A binder for this site on a DUF4194 domain-containing protein from Gammaproteobacteria had to satisfy two kinds of chemistry at once. The target's helices presented leucine, isoleucine and valine side chains, which favor burial away from water. Among and around them lay arginines, acidic residues and amides, which are costly to bury unless they find polar partners.

The target had this sequence: MLTETIEQQLEKENMSLSEFQELLIRLLNYSILCRSESQIEQQLYDRYLRISSLVNEYLQMIDVRVFHEPRFEYIRLYPPSSQVPGMEEATQTAFSGSLRSRLSQQEVALILVLRLQYDKALREAQVDDQGYATESFEAISIAMKNIIGRTLPEKPGERRQLFNRCKKLRLIEYRNEDDVLKSESWLKIHPMIVSFVNDEALQALESPAEQSAARENPDLLEAISSSNDEAE

The starting design was a helical minibinder of 81 residues: GSEALRYLVGKVFGQGWMLNFLEQYFEDADNAEEVQRLIEQLRHKKLSDENLARLVDSYLHFESEEDFERFRELMEEVIGQ

The two are predicted to dock like this:
């Protein structure tokens, strides 16, 4: 029944069931595919393009929403609705733990600062042709203190873990793990940080209200039209 | 400082995003049920940018049980407004 329908759709695209399963498993494990990240993710992203309707419908059956940004060539999954607390907790533990990222105080603080620095770079037209903003680790440290009132971890291991968490969320890139310890070293902030939002913001963007929000936030409209349909 | 935080939490991320982070932070706390109840009450109110920034600032500076009690009292104050 469902399996037969899926197989029929896959046949139209000359795609095997195993190729479809691999795509789904990778999406559910990592919550994001970025075409530029690796050759494997390039192949998976291109596979998604061939069968996106089926992937989206399949994931919607388990209340997993798919956001596709074609300009920056990435796909992001959003977790099941929180309207089912008992189911939500069980799902997070057994199935979708990677979809709901638990963030520490320091991680939230860093994400807030990274978003501020990205918005500044966007306003100053200082993003590259792929939408990345470049920022020094020193500038991040200064902003953490000035805006949040916190310092970055002093211990090298804790600092590496903090920035590596944001890298695993695909919010930033830097070349070497030890760069986070060097104030003059640089990181890149991924344009996806603009779409790092809660479920309520995404639902508002998927309706006619999307046009009204664009009128109220012209900078956001420019970012949305250049990156995706999301607003924050 | 506080102007940038108010802008970020109120205009950029919004109440829903910030309350979700607070809820996730307290999921393993000894008093998780009390906190989740208070956060749910906050979700049903339209919080001013200033009050949202006060809550987030308090949360971001947590270190002790005394800090938690101040945060709980702040939540109740904002709910009562």
């Amino acid at each position: 029944m469902l399996t037969e329908t899926i197989e029929q759709q896959l046949e139209k695209e000359n795609m095997s069931l195993s190729e479809f399963q691999e795509l789904l498993i990778r999406l559910l494990n990592y919550s994001i595919l970025c075409r530029s990240e690796s050759q494997i993710e390039q192949q998976l992203y291109d596979r998604y393009l061939r069968i996106s309707s089926l992937v989206n419908e399949y994931l919607q059956m388990i209340d997993v929403r798919v956001f596709h940004e074609p300009r920056f060539e990435y796909i992001r999954l959003y977790p099941p609705s929180s309207q089912v607390p008992g189911m939500e907790e069980a799902t997070q533990t057994a199935f979708s733990g990677s979809l709901r990222s638990r963030l520490s105080q320091q991680e939230v603080a860093l994400i807030l600062v990274l978003r501020l620095q990205y918005d500044k770079a966007l306003r100053e037209a200082q993003v590259d042709d792929q939408g990345y903003a470049t920022e020094s680790f020193e500038a991040i440290s200064i902003a953490m203190k000035n805006i949040i009132g916190r310092t970055l971890p002093e211990k090298p291991g804790e600092r590496r873990q903090l920035f590596n968490r944001c890298k695993k969320l695909r919010l930033i890139e830097y070349r070497n793990e030890d760069d986070v310890l060097k104030s003059e070293s640089w990181l890149k902030i991924h344009p996806m940080i603009v779409s790092f939002v809660n479920d309520e913001a995404l639902q508002a963007l998927e309706s006619p209200a999307e046009q009204s929000a664009a009128r109220e936030n012209p900078d956001l409209l420019e970012a949305i039209s250049s990156s995706n349909d999301e607003a924050e | 400082g506080s102007e940038a935080l108010r802008y970020l939490v109120g205009k950029v991320f919004g109440q829903g995003w910030m309350l979700n982070f607070l809820e996730q932070y307290f999921e393993d706390a000894d008093n998780a049920e009390e906190v989740q109840r208070l956060i749910e009450q906050l979700r049903h109110k339209k919080l001013s940018d200033e009050n949202l920034a006060r809550l987030v600032d308090s949360y971001l500076h947590f270190e002790s049980e005394e800090d938690f009690e101040r945060f709980r009292e702040l939540m109740e104050e904002v709910i009562g407004q």

All structures and binding effects described here were computed, and however plausible, none was measured. Each mutant was made from the running best, initially the starting design, and compared with it.

The swap F62G was predicted to weaken binding. F62 sat in a binder loop and hydrogen-bonded to target Q105 through its backbone. Glycine could in principle have made the same bond, yet the mutant could not be placed reliably on the target. Because glycine allows a backbone many more conformations, it may have loosened the loop that presented this bond.

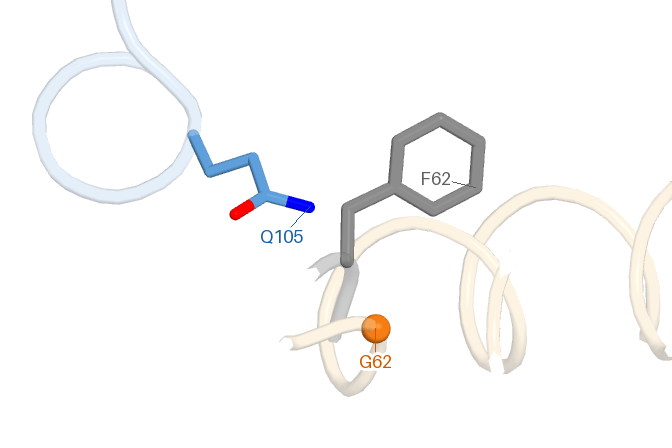
F62G is shown beside target Q105, with the old side chain in gray, the new residue in orange and the target in blue. Dashes in these pictures mark polar contacts in a single prediction; the discussion ignores those that don't recur across predictions.

Predicted affinity fell with L5K, in the binder's first helix. L5 had only grazed target L112, I147 and I148, and the lysine mutant had no well-defined binding mode. Although the leucine made little direct contact, those neighbors were all nonpolar, so a lysine there probably lost some hydration with no opposite charge to compensate.

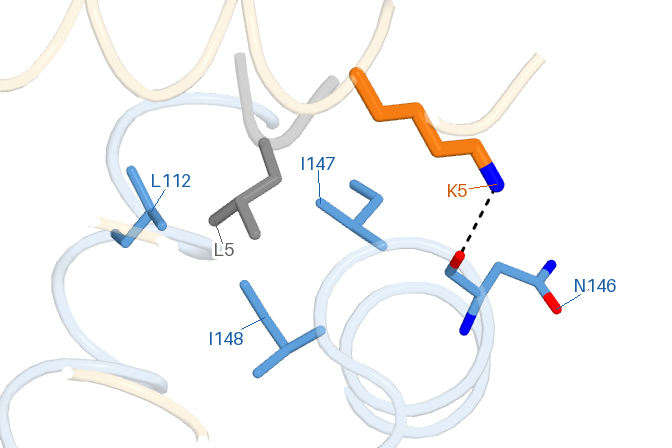
The L5K swap is shown with target L112, N146, I147 and I148.

With D28R, predicted affinity fell. D28, in a binder loop, had formed a salt bridge with target R102, whereas the mutant's position on the target was uncertain. Reversing the charge plausibly turned an attraction into a repulsion between two arginines. The starting design remained the running best.

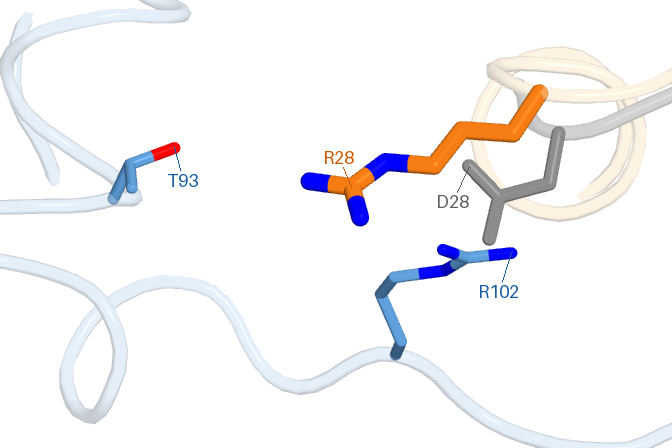
D28R is laid onto the earlier design's pose, near target T93 and R102.

The swap Y59W, in the fourth helix, was predicted to strengthen binding. Like the tyrosine, the tryptophan lay against target Q105 and V108 and made a backbone hydrogen bond to Q105. The binder shifted, however, so that its Y25 gained a hydrogen bond to Q105 and its W17 met target E200. The broader indole ring may have seated the binder more favorably, with part of the benefit arising away from the swap itself. This mutant became the running best.

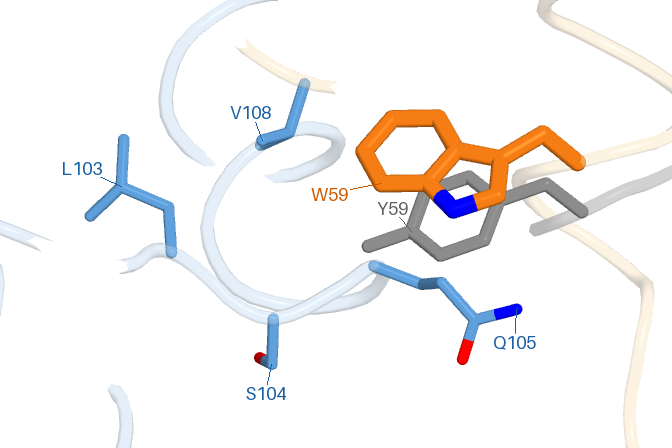
Y59W appears with target L103, S104, Q105 and V108.

Predicted affinity fell sharply with F13L. From the binder's first helix, F13 had nestled among target I111, L112, R115 and V197, and with leucine no dependable arrangement of the complex emerged. Leucine is also hydrophobic, but it is smaller and lacks a flat aromatic face, so it probably could not fill the same space.

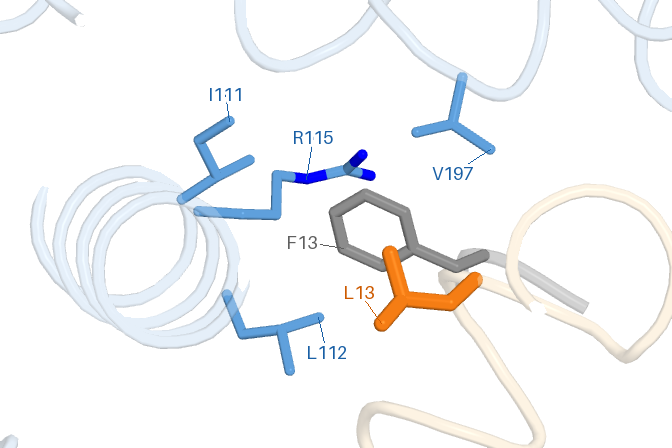
F13L is laid onto the earlier design's pose, among target I111, L112, R115 and V197.

In the second helix, Q24Y was predicted to weaken binding. The glutamine had only brushed target loop residues R100, S101 and R102, and the tyrosine mutant could not be positioned with confidence. A bulky ring may have suited this polar loop poorly, but the contacts did not establish a cause.

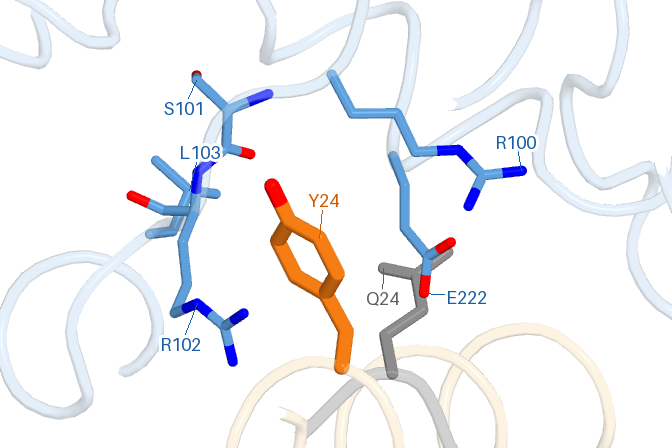
Q24Y is shown with target R100, S101, R102, L103 and E222.

The swap W17K left predicted affinity about the same. W17, in the binder's second helix, had rested against target V197 and E200, and lysine kept only the V197 contact. As the binder moved, its F21 reached target N198, its F13 lost V197, and its E23 came near the like charge of target E200. Gains and losses may have cancelled, and the large ring appeared dispensable. The swap was not kept.

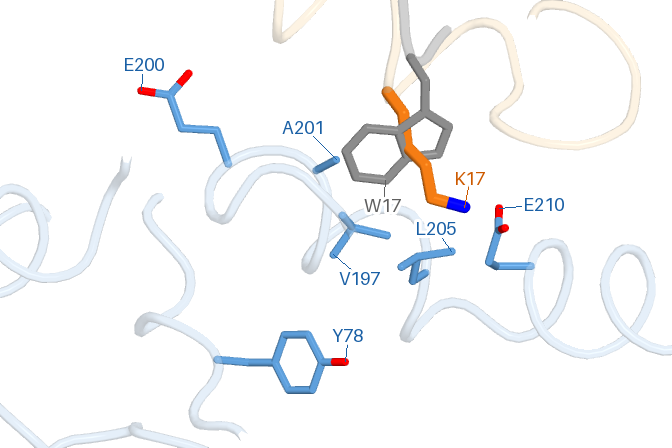
W17K is shown with target residues including V197, E200 and A201.

With W17V, predicted affinity rose sharply. Where tryptophan had pressed against target V197 and E200, valine made only glancing contact with them, so added contact did not explain the gain. One possibility was that a compact nonpolar residue fitted here without the bulk of tryptophan or the long, charged chain of lysine. The running best now carried Y59W+W17V.

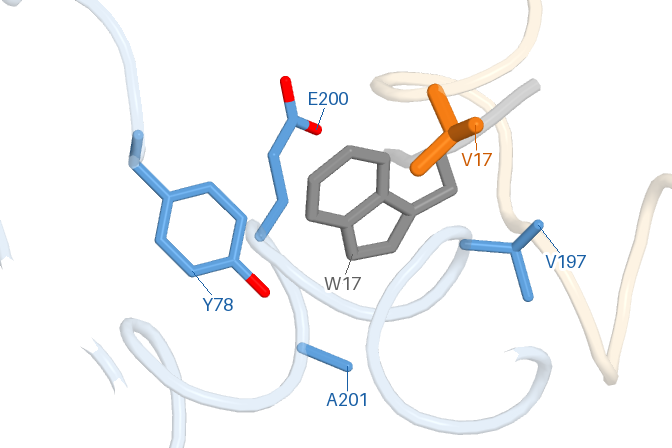
W17V appears with target Y78, V197, E200 and A201.

The F13I mutant was predicted to bind more weakly. Isoleucine retained target L112, R115 and V197 but no longer reached I111. The binder shifted, gaining a hydrogen bond from its Y7 to target D119, along with contacts from its V12 to D119 and its M18 to target L112, while its W59 lost side-chain contact with target Q105. The additions apparently did not repay the losses. Together with F13L, this suggested that the site favored the reach and shape of phenylalanine over an aliphatic substitute.

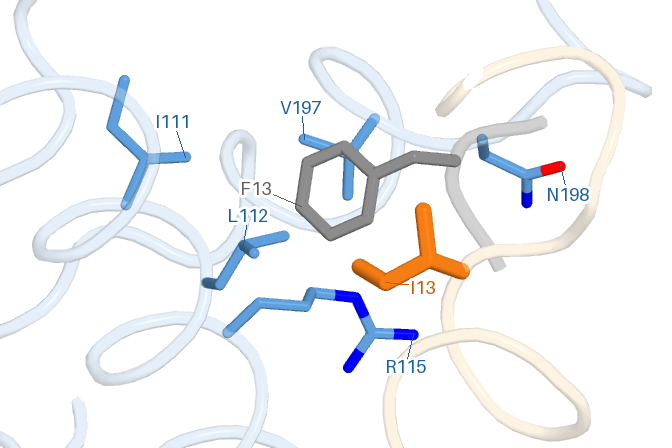
F13I is shown among target I111, L112, R115, V197 and N198.

Predicted affinity rose with F62A. Alanine preserved the backbone hydrogen bond to target Q105, and the binder settled into an altered position. No new contact accounted for the gain. Read alongside F62G, which was made on an earlier background, the result suggested that the ring was unnecessary but that a methyl group still restrained the loop as glycine could not. The running best became Y59W+W17V+F62A.

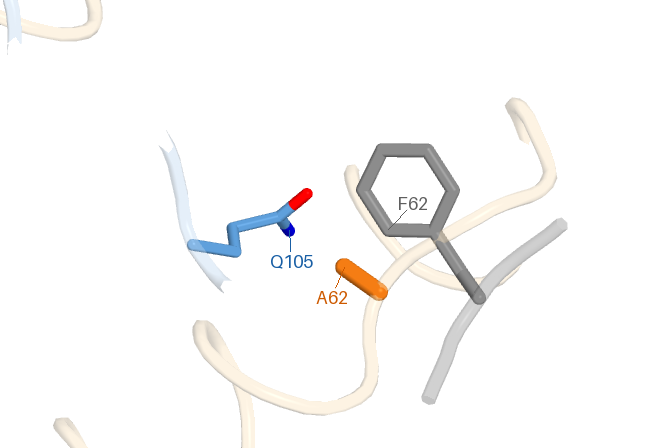
F62A is shown beside target Q105.

The swap L8F, in the first helix, was predicted to weaken binding greatly. Leucine had touched both target L112 and L116, whereas phenylalanine kept only L116. The binder moved and lost contacts between its A4 and target I147, its F13 and target I111, and its L60 and target V108, although its E23 gained a salt bridge with target R100. The larger ring probably acted as a wedge, disturbing hydrophobic packing well beyond its own position.

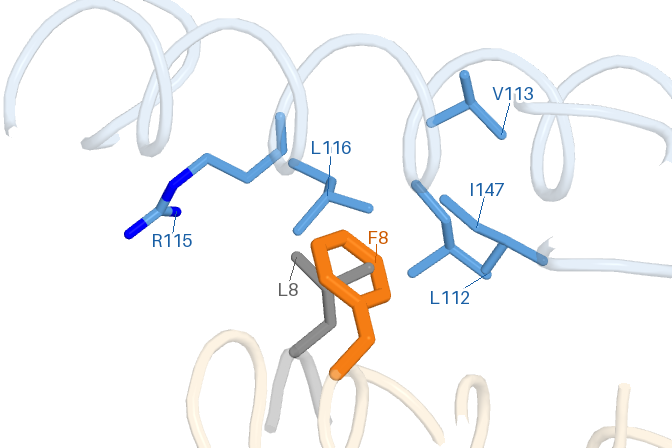
L8F appears with target L112, V113, R115, L116 and I147.

With W59L, predicted affinity fell steeply. The tryptophan had covered target Q105 and V108 while its backbone bonded to Q105, and the leucine mutant had no reliable placement. Since tyrosine had made the same contacts and tryptophan had improved on it, binder position 59 appeared to favor a broad aromatic surface.

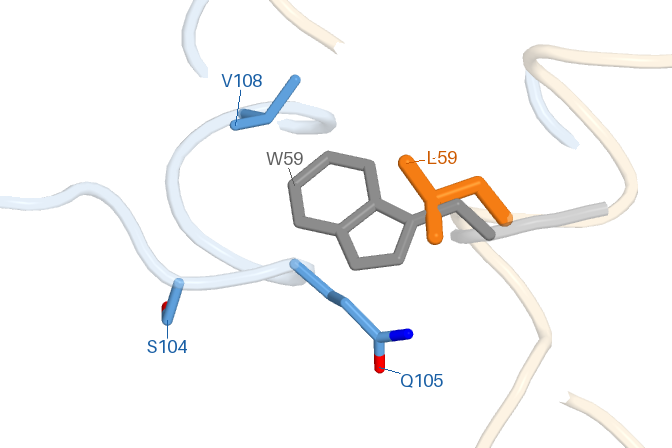
W59L is shown with target S104, Q105 and V108.

The swap Y25S was predicted to weaken binding. From the binder's second helix, Y25 had lain against target S104 and Q105, hydrogen-bonded to Q105 and made a backbone hydrogen bond to target R102. Serine held no lasting contact, and the binder shifted. Both residues carry a hydroxyl, but serine presumably lacked the length to deliver it and had no ring to lay against the target.

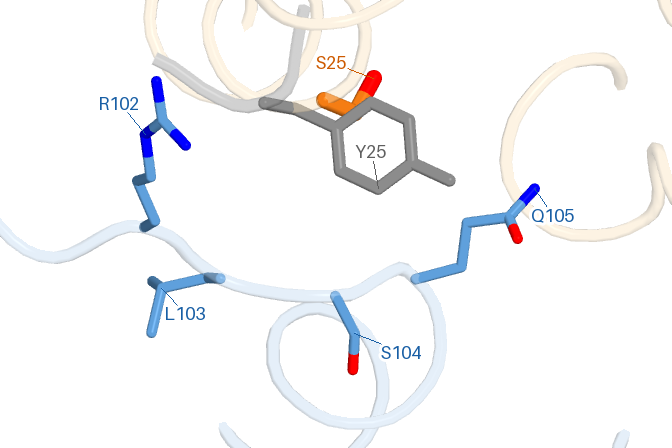
Y25S is shown with target R102, L103, S104 and Q105.

Predicted affinity fell with V12H, in the first helix. Valine had simply leaned on target R115. Histidine contacted both R115 and target D119, hydrogen-bonded to each and added a backbone bond to R115. In the shifted complex, binder L8 also reached R115, and binder F21 met target F196. These additions did not explain the decline, although hydrogen bonds at an interface replace bonds to water, and here they may not have covered the cost of desolvation.

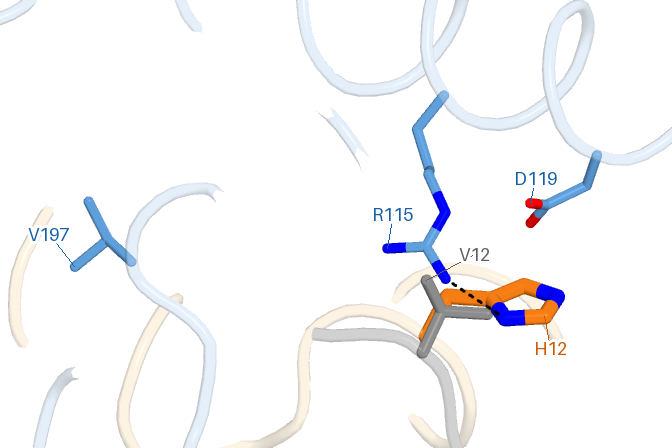
V12H appears with target R115, D119 and V197.

The V12W mutant was predicted to bind far more weakly. Tryptophan, like valine, lay against target R115, but the binder moved, bringing its Q24 against target R102 and its W59 against target S104. No lost contact explained the result. Both histidine and tryptophan had displaced the binder, and the larger had fared worse, which suggested limited room at this position.

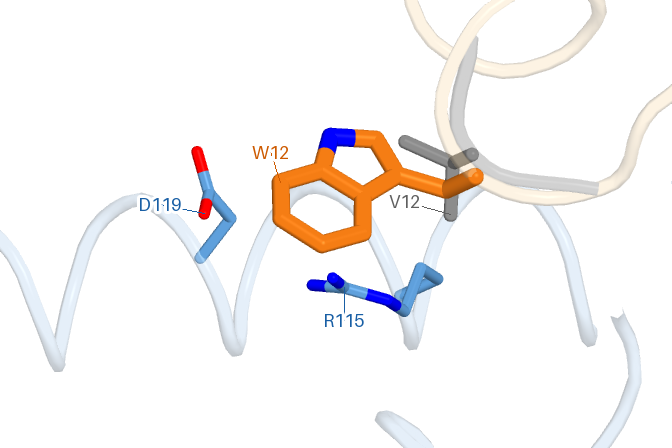
V12W is shown near target R115 and D119, with the old binder laid onto the new pose.

With D28E, predicted affinity was essentially unchanged. In the running best, D28 by now only skimmed target R102, and glutamate made no persistent contact. The length of so peripheral an acid apparently mattered little, whereas the earlier D28R result suggested that a positive charge was unwelcome. The swap was not carried forward.

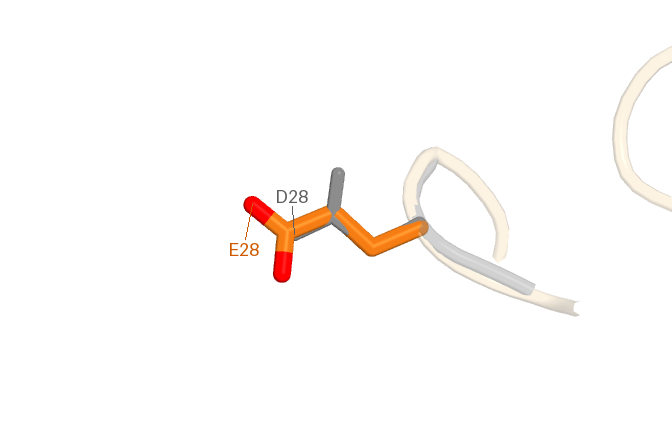
D28E is shown with the old binder laid onto the new pose and no target residue close enough to be drawn.

The best design overall was Y59W+W17V+F62A, with a confidently modelled interface and a predicted affinity far above that of the start. Its sequence was: GSEALRYLVGKVFGQGVMLNFLEQYFEDADNAEEVQRLIEQLRHKKLSDENLARLVDSWLHAESEEDFERFRELMEEVIGQ

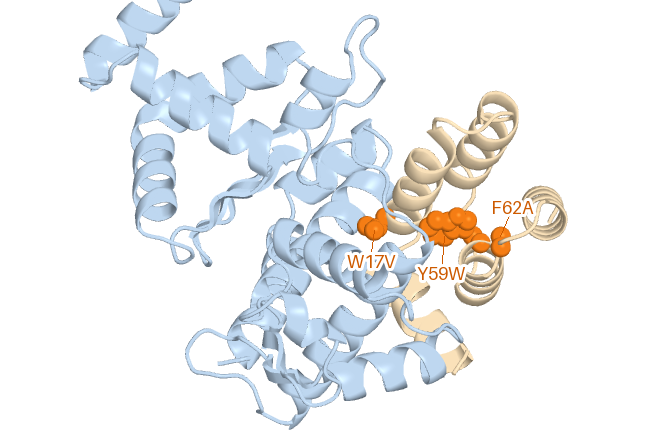
The whole final complex is shown with the target in pale blue, the binder in pale orange and the side chains changed by Y59W+W17V+F62A as orange spheres.

For this target, the predictions favored a closely fitted hydrophobic center with aromatic rings at particular positions. Binder F13 lay among target I111, L112, R115 and V197, and binder W59 covered target Q105 and V108, while binder Y25 supplied both a ring and a hydrogen bond to Q105. Leucine suited binder position 8, against target L112 and L116. Small nonpolar side chains were favored elsewhere on the binder, with valine at 12 and 17 and alanine at 62, whose backbone bonded to Q105. Binder F21 and L60 extended the nonpolar surface, and binder E27 and E63 paired with target R100 and R150, respectively, although no swap tested these residues.

The predictions disfavored added bulk at binder positions 8, 12 and 24, loss of the rings at 13, 25 and 59, glycine at 62, and positive charge at 5 or 28. Across the series, they appeared to reward a side chain whose size and shape matched its surroundings more than one that merely added contacts.